Mutations in an antibody Fv directed at a Variovorax DUF302 protein

A tryptophan, preceded by two arginines and bordered by acidic and glycine-rich loops, marked the site on the DUF302 domain-containing protein of Variovorax sp. WS11. All structures and binding outcomes were computed, and none was measured.

Target sequence: MRAMRPFILGAAALLTACASTSTVRPVSGAKFETVCIERNADVYVEDLLPAIEDAFRRNGIATRVFDTSPAPCPYRVTYAASRRWDLKPFMSDARISLYHDRELVGEATYALPSGVFGGGGINPDKWRGASFKIDPILDKMLASLKSPG

Starting Fv: VH: DVQLQESGPSLVKPSQTLSLTCSVTGDSDPRDAYSWIRKFPGNRLEYMGYVSSGGNAVYNPSLKSRISITRDTSKNQYYLDLNSVTTEDTATYYCANMDTFYWGQGTLVTVSA VL: DIVLTQSPATLSVTPGNSVSLSCRASQSIYKYLHWYQQKSHESPRLLIKYATKLESGIPSRFSGSGSGTDFTLSINSVETEDFGMYFCQQDYNSLFTFGGGTKLEIK

Here is the predicted structure of the unmutated complex.
Amino acid sequence: MRAMRPFILGAAALLTACASTSTVRPVSGAKFETVCIERNADVYVEDLLPAIEDAFRRNGIATRVFDTSPAPCPYRVTYAASRRWDLKPFMSDARISLYHDRELVGEATYALPSGVFGGGGINPDKWRGASFKIDPILDKMLASLKSPG
Amino acid sequence: DVQLQESGPSLVKPSQTLSLTCSVTGDSDPRDAYSWIRKFPGNRLEYMGYVSSGGNAVYNPSLKSRISITRDTSKNQYYLDLNSVTTEDTATYYCANMDTFYWGQGTLVTVSA
Amino acid sequence: DIVLTQSPATLSVTPGNSVSLSCRASQSIYKYLHWYQQKSHESPRLLIKYATKLESGIPSRFSGSGSGTDFTLSINSVETEDFGMYFCQQDYNSLFTFGGGTKLEIK
């Protein structure tokens, strides 16, 4: 009876409904030194591309941004994100995908809550920049590539 | 697919409050902000304000003393209240999602005695 | 407030000719400028977003250019369905604003 405290469960459910969500598919396959990042003109979160570049470079991987197909190297990064308004703009979601040729080999996603009570609502980190939101998940996605320090 | 539809009275008397509802149906994203815009006779558009997913509102300063924009998340409805209207408030009123650039059909509201 | 000034107020054109519509911002709004068309008794229709990006389903005769304070909507070979009002709108900051509009009419 005491171990199943309904009020505590209710409070935990509310906190879960307000929290951002993330998914990480860690990179599979061989180690690589360079990625080619496809610039996405439909992303209006200005600090996202620099944050992606910094994250790869921090993990020992050089980056090359390109504007037109085909990709200039075999490891290609794509990204998408949404810019929304609440007093000032914020990034509500992002997806960063890593391909070897045409095969998806890694992915990281970030999203503010989108349920009935969410809508980006009371998450305290709502207005934090792109690097704050994606650095943890990109570090996890790339963790398997960490070599011998 | 998302649809926006304005509803409310088509005729309001001066000094009364104009109240409109925007009903949003379909696969909407609750993280979006929703706006009210009006078109005056003479084809001038005025941005009135928005309400965000967090319930925060931003208003055109020219309307700030008279306007309220609110939402009911459970009904997926967005509301405009404009107090103390005059004949100069006669316009076609639109709700819009300015994150996705989709607009409702608009509703004409005439303010006259 | 960020004021958007559109010119000319009215532009008369013979179908088949090309035109340019101007929108000038009172301060730099970078690329955060959108163009709409509004025909009589219709809702505004998005043509160009973020100064230069043609919206899906809009004919390629429409194009946008500019950044900062000076923006242009161009219509190559105007067609009869193009007549109506054209508005620019900015979302650089949280107080969005529209320009005063340009009426495109048959000459």

H: and L: denote the antibody's heavy and light chains, each numbered sequentially; unprefixed residues belong to the target. Each trial was built on the running best and compared with it.

Trial 1. H:G54S changed a CDR-H2 glycine that grazed D86, and L:D91N a CDR-L3 aspartate salt-bridged to R83. The pair was predicted to bind better and became the running best. H:S54 hydrogen-bonded to D86, while L:N91 only brushed R83 and W85. The new hydroxyl, with an added bond from H:D99 to W85, may have outweighed the lost salt bridge.

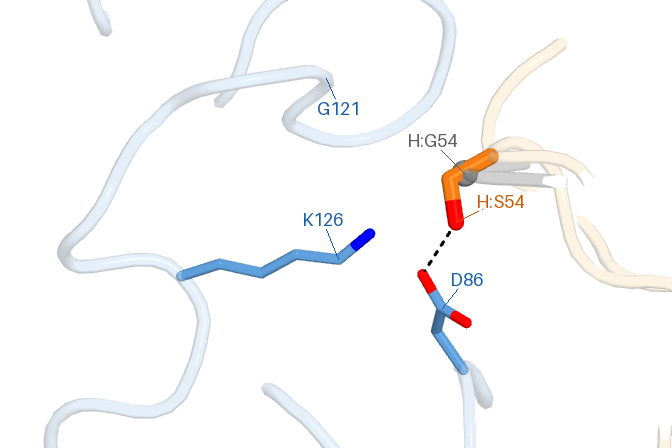
H:G54S near D86, G121 and K126, with the old side chain gray, the new one orange and target residues blue. In every panel, a dashed line is a polar contact in that particular model; a bond that most other predictions lack is treated as absent in the text.

Trial 2. H:S28V altered a residue without steady contact, H:S54E replaced the serine bonded to D86, and L:Y92K a tyrosine that skimmed W85. The modelled interface improved, and all three were carried forward. H:V28 remained uninvolved, H:E54 lay against D86 and the glycine-rich loop, bonding to the G119 backbone, and the L:K92 backbone bonded to R83. Greater reach at H:54 plausibly helped, as may new packing of H:Y50 and H:M98 on W85.

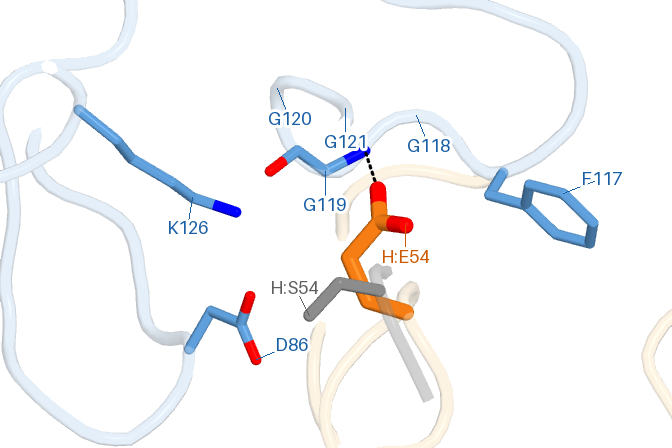
H:S54E beside D86, F117 to G121 and K126.

Trial 3. H:R31D reversed a CDR-H1 charge that paired with D93 but sat near the like-charged R84. L:Y32F removed the hydroxyl from a CDR-L1 tyrosine that contacted Y44 and R83 and bonded to the Y44 backbone. Predicted binding was essentially unchanged, and the running best stood. H:D31 bonded to the G115 backbone and L:F32 kept the ring packing, so relieved repulsion may have balanced the lost bonds.

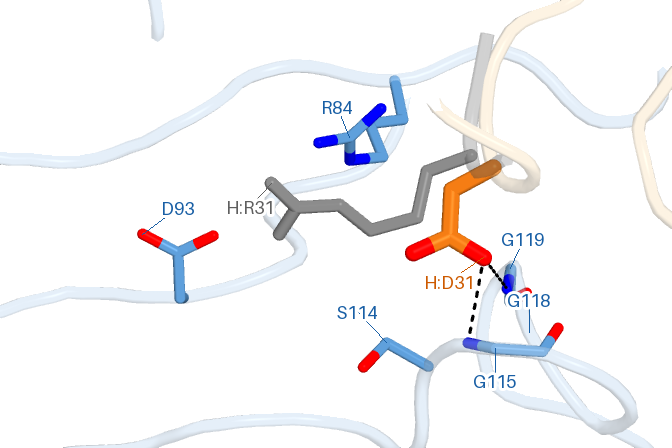
H:R31D among R84, D93, S114 and G115.

Trial 4. L:Y32K replaced the same ring against Y44 and R83, and L:S94D a serine bonded to the L87 backbone. By the model, this variant was far less likely to bind. It had no reliable placement, so new contacts could not be read. Lysine near R83 could be repelled, and aspartate would suit the greasy L87 poorly.

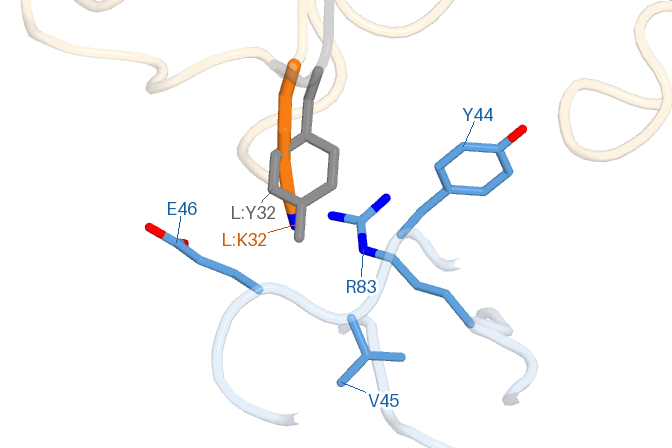
L:Y32K, laid onto the earlier design's pose, near Y44, E46 and R83.

Trial 5. H:D29Q neutralized a salt-bridge partner of R84, and L:K92V changed the residue whose backbone bonded to R83. The design was predicted to bind worse. L:V92 preserved that bond, whereas H:Q29 made no lasting contact, suggesting that the missing acid was the larger cost.

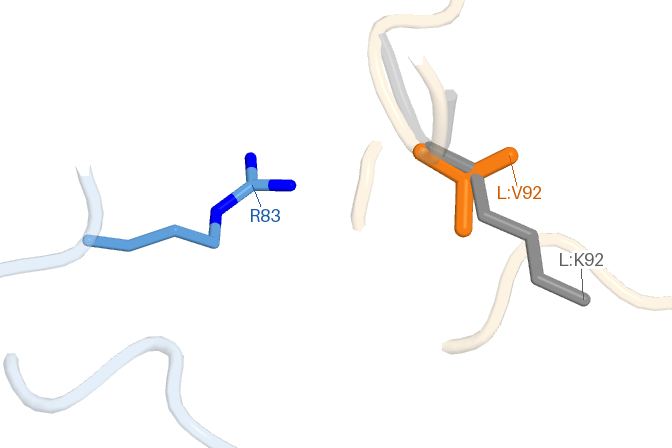
L:K92V beside R83, with the old binder laid onto the new pose.

Trial 6. H:D32L removed another salt-bridge partner of R84, and L:S94L the serine bonded to the L87 backbone. The modelled interface deteriorated sharply. H:L32 scarcely reached R84; L:L94 rested on W85 and L87, but H:M98 and L:N91 lost their packing on W85. The added hydrophobic contact apparently could not replace the polar bonds.

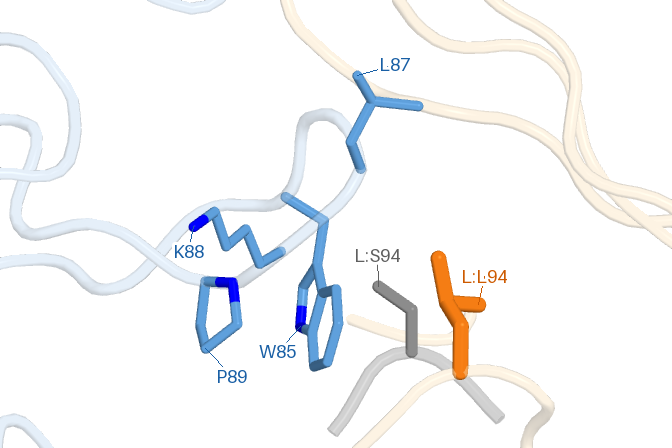
L:S94L near W85, L87, K88 and P89.

Trial 7. H:E54Y replaced the glutamate along the glycine-rich loop, H:V58A a valine against L87, and L:Y30I a tyrosine against E46. Together they were predicted to bind far worse. H:Y54 spread over F90, S114 and K126 and bonded to the P113 backbone, but the other two positions lost contact. H:S53 also lost its bond to G119, hinting that the large ring disturbed the fit to the loop.

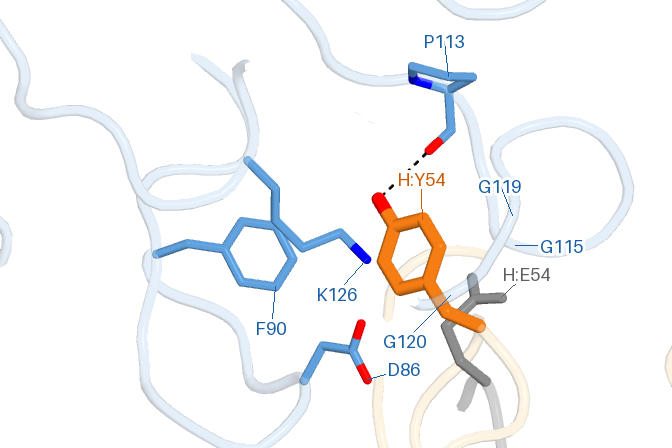
H:E54Y among D86, F90, P113, G119 and K126.

Trial 8. H:V58Y enlarged the valine against L87, and H:M98I changed a CDR-H3 methionine lying on W85. The model found this design more likely to bind, and it became the running best. H:I98 still packed on W85, H:Y58 only grazed L87, and H:R31 lost its salt bridge to D93. The contacts did not explain the gain, although the stiffer isoleucine may suit the indole ring.

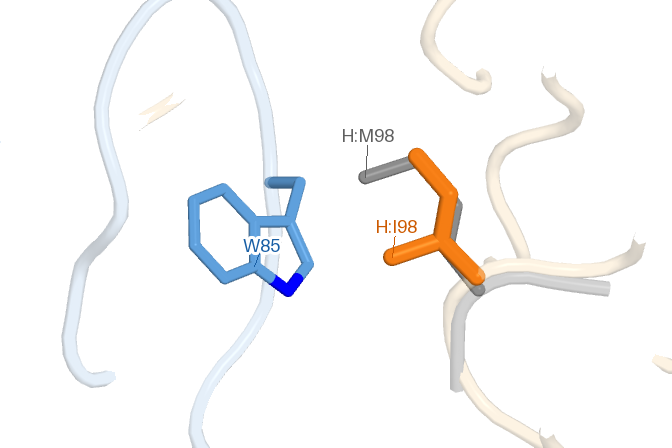
H:M98I against W85.

Trial 9. L:Y30I replaced the tyrosine against E46, and L:Y50R a CDR-L2 tyrosine against Y44. L:Y32D replaced the tyrosine that packed on Y44 and R83 and now bonded to the backbones of Y44 and E46. The modelled interface deteriorated. L:I30 still touched E46, and salt bridges joined L:R50 to E46 and L:D32 to R83. However, L:D32 sat near the like-charged E46, and L:N91 and L:K92 lost their backbone bonds to R83. The new charge pairs seemingly could not make up for the tyrosines.

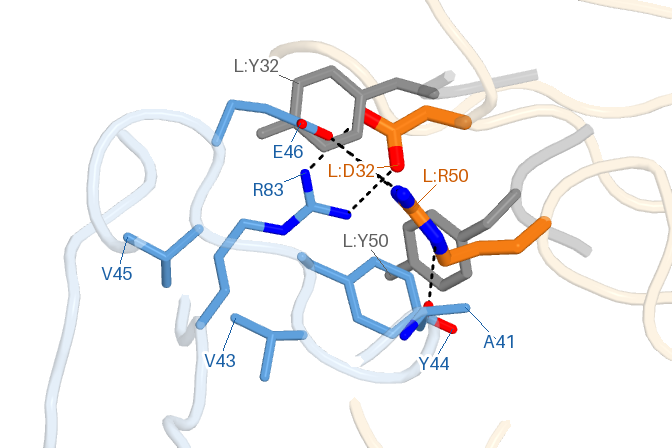
L:Y32D and L:Y50R near Y44, E46 and R83.

Trial 10. H:D99Y removed a CDR-H3 aspartate then paired with R84, L:K31I a lysine at the fringe of A41, V43 and Y44, and L:F96V a phenylalanine against W85. The variant was predicted to bind far worse, and could not be positioned with confidence. Weakening the hold on R84 and W85 at once was a plausible cause.

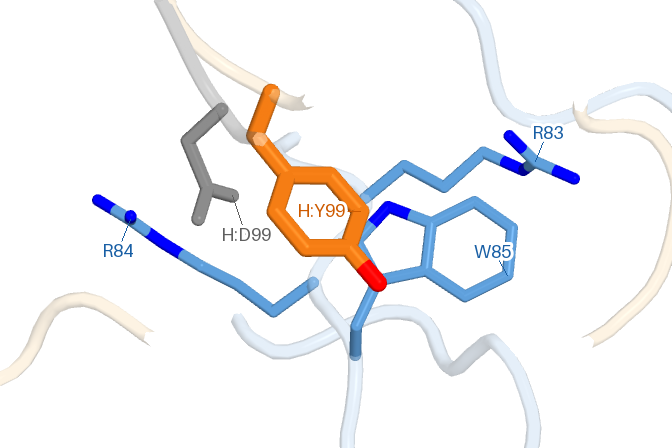
H:D99Y, laid onto the earlier design's pose, near R83, R84 and W85.

Trial 11. H:S52E replaced a serine hydrogen-bonded to D86, and H:Y58M the tyrosine at the edge of L87. Binding became much less likely, by the model. H:M58 made no steady contact, and both H:E52 and H:E54 now lay near the negative charge of D86. Exchanging a hydrogen-bond donor for a repelling acid probably did most of the harm.

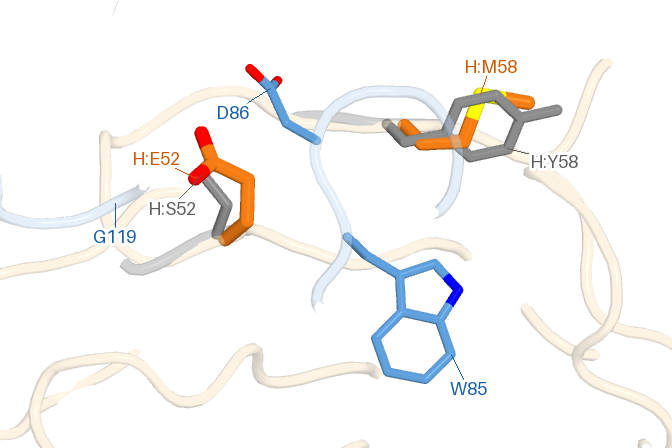
H:S52E and H:Y58M with W85, D86 and G119, the old binder laid onto the new pose.

Trial 12. L:Y30Q and L:Y50S replaced the tyrosines against E46 and Y44, respectively. This pair was predicted to bind worse. Both new residues kept those partners, and neighbours added packing, so the contacts offered no clear explanation. Smaller polar side chains may simply cover the loop less well.

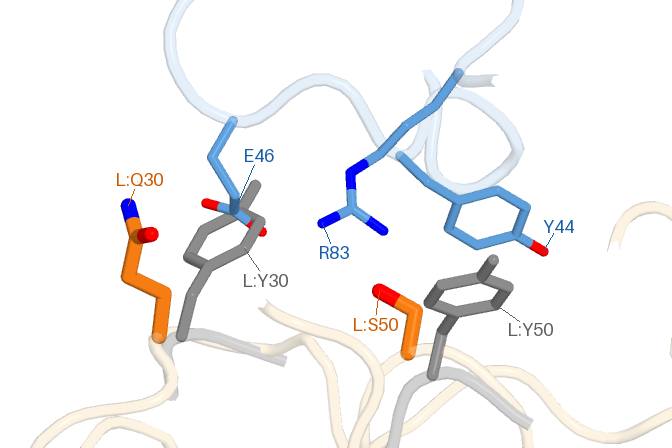
L:Y50S and L:Y30Q near Y44, E46 and R83.

Trial 13. H:Y50D replaced a tyrosine that lay on W85 and bonded to the L87 backbone, while L:Y50F removed the hydroxyl from the ring against Y44. The modelled interface held about level, leaving the running best in place. L:F50 kept its packing; H:D50 lost contact, but H:Y58 settled against L87 and may have compensated.

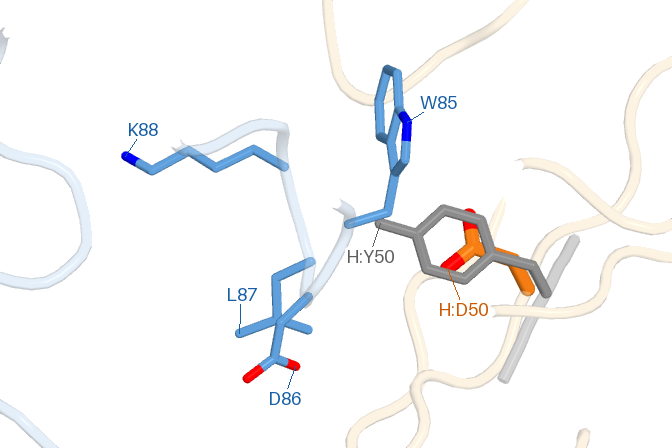
H:Y50D near W85, D86, L87 and K88.

Trial 14. H:N56Y replaced an asparagine that bonded to D86 and touched L87, and L:K53F a lysine salt-bridged to D42. The modelled interface deteriorated greatly. H:Y56 merely leaned on D86, and L:F53 hardly met D42 or Y44. Both target aspartates lost a polar partner, for which the rings were presumably poor substitutes.

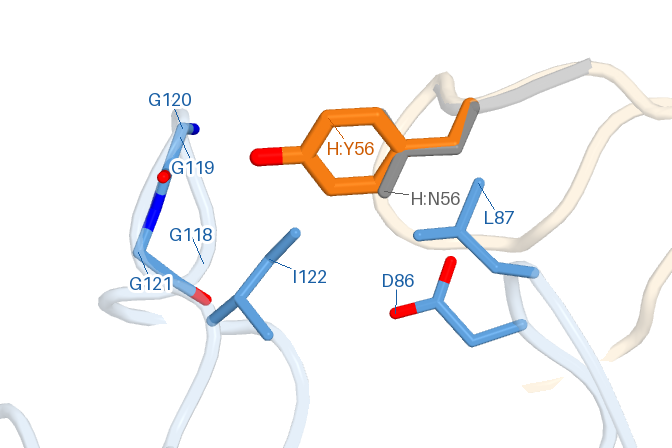
H:N56Y near D86, L87 and G118 to I122.

Trial 15. H:D29E lengthened an acid paired with R84, H:E54P replaced the glutamate now bonded to the G118 and G119 backbones, and L:N91M an asparagine that packed on W85 and bonded to R83 through its backbone. The design was far less likely to bind, by the model. H:E29 lost the salt bridge, H:P54 touched only D86, and L:M91 kept the backbone bond but left W85. Each loss could have contributed; charge alone seemed insufficient at H:29.

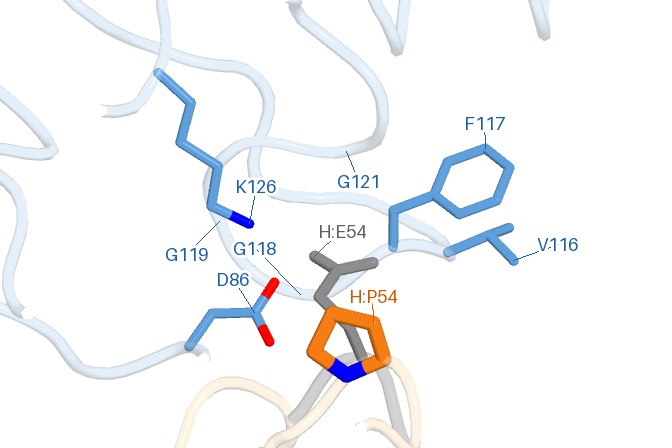
H:E54P near D86, F117, G118 and G119.

Trial 16. L:Y32D replaced the tyrosine spanning Y44, E46 and R83, and L:Y50L the tyrosine against Y44. Much worse binding was predicted. L:L50 packed on D42 and Y44, and L:D32 paired with R83, but the backbone bonds from L:N91 and L:K92 to R83 vanished, as in trial 9. This recurrence suggested that the aspartate drew R83 out of its earlier arrangement.

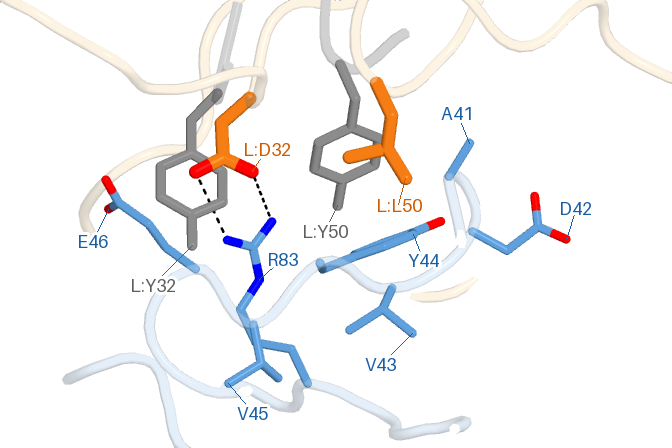
L:Y32D and L:Y50L near D42, Y44, E46 and R83.

Trial 17. H:Y50M replaced the tyrosine contacting W85 and the L87 backbone, and H:Y58G removed the side chain bordering L87. By the model, binding was about as likely as before, and the running best was retained. H:M50 packed on W85 and L87, perhaps offsetting lost hydrogen bonds, while H:G58 remained peripheral.

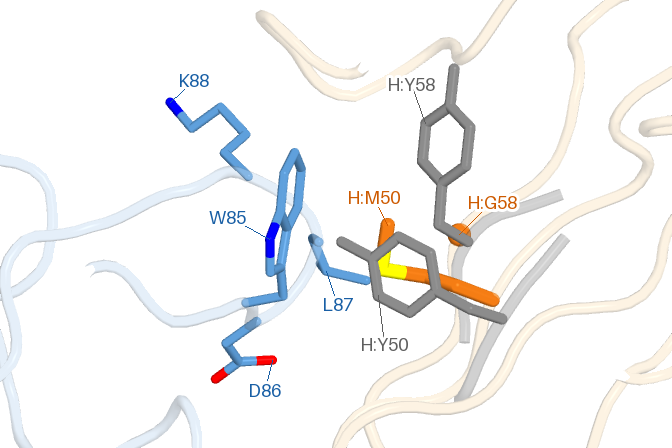
H:Y50M and H:Y58G near W85, D86, L87 and K88.

The best design overall came from trial 8 and carried H:S28V, H:G54E, H:V58Y, H:M98I, L:D91N and L:Y92K. It had a confidently modelled interface and was predicted to bind far better than the starting Fv.

Final Fv: VH: DVQLQESGPSLVKPSQTLSLTCSVTGDVDPRDAYSWIRKFPGNRLEYMGYVSSEGNAYYNPSLKSRISITRDTSKNQYYLDLNSVTTEDTATYYCANIDTFYWGQGTLVTVSA VL: DIVLTQSPATLSVTPGNSVSLSCRASQSIYKYLHWYQQKSHESPRLLIKYATKLESGIPSRFSGSGSGTDFTLSINSVETEDFGMYFCQQNKNSLFTFGGGTKLEIK

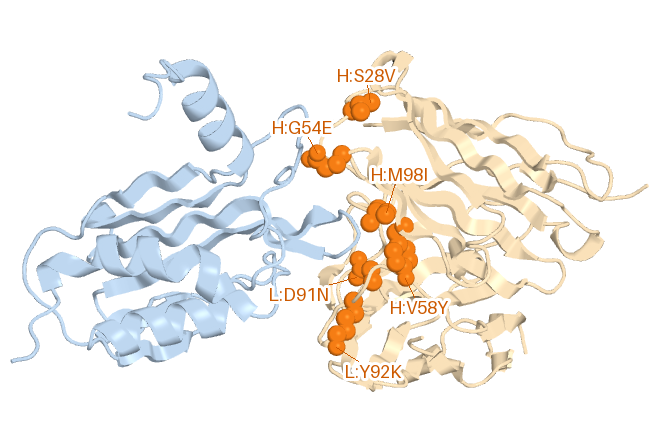
The final complex, with the target pale blue, the binder pale orange and side chains differing from the start as orange spheres.

Because mutations were always combined, preferences at single positions remained inferences. The predictions favored acids around R84 (H:D29, H:D32, H:D99), hydrophobic packing on W85 (H:I98, L:F96) and small neutral donors for D86 (H:S52, H:N56). They also favored H:E54 reaching the glycine-rich backbone, L:S94 bonding to the L87 backbone, and L:N91 and L:K92 holding R83 through their own backbones. Along the acidic loop, they favored aromatic rings at L:30, L:32 and L:50, with L:K53 opposite D42. H:31, H:50 and H:58 appeared more tolerant. The changes to avoid, by the model, were an acid at H:52, a charge at L:32, tyrosine or proline at H:54, and hydrophobic replacements for the polar partners of R84, D86 and D42.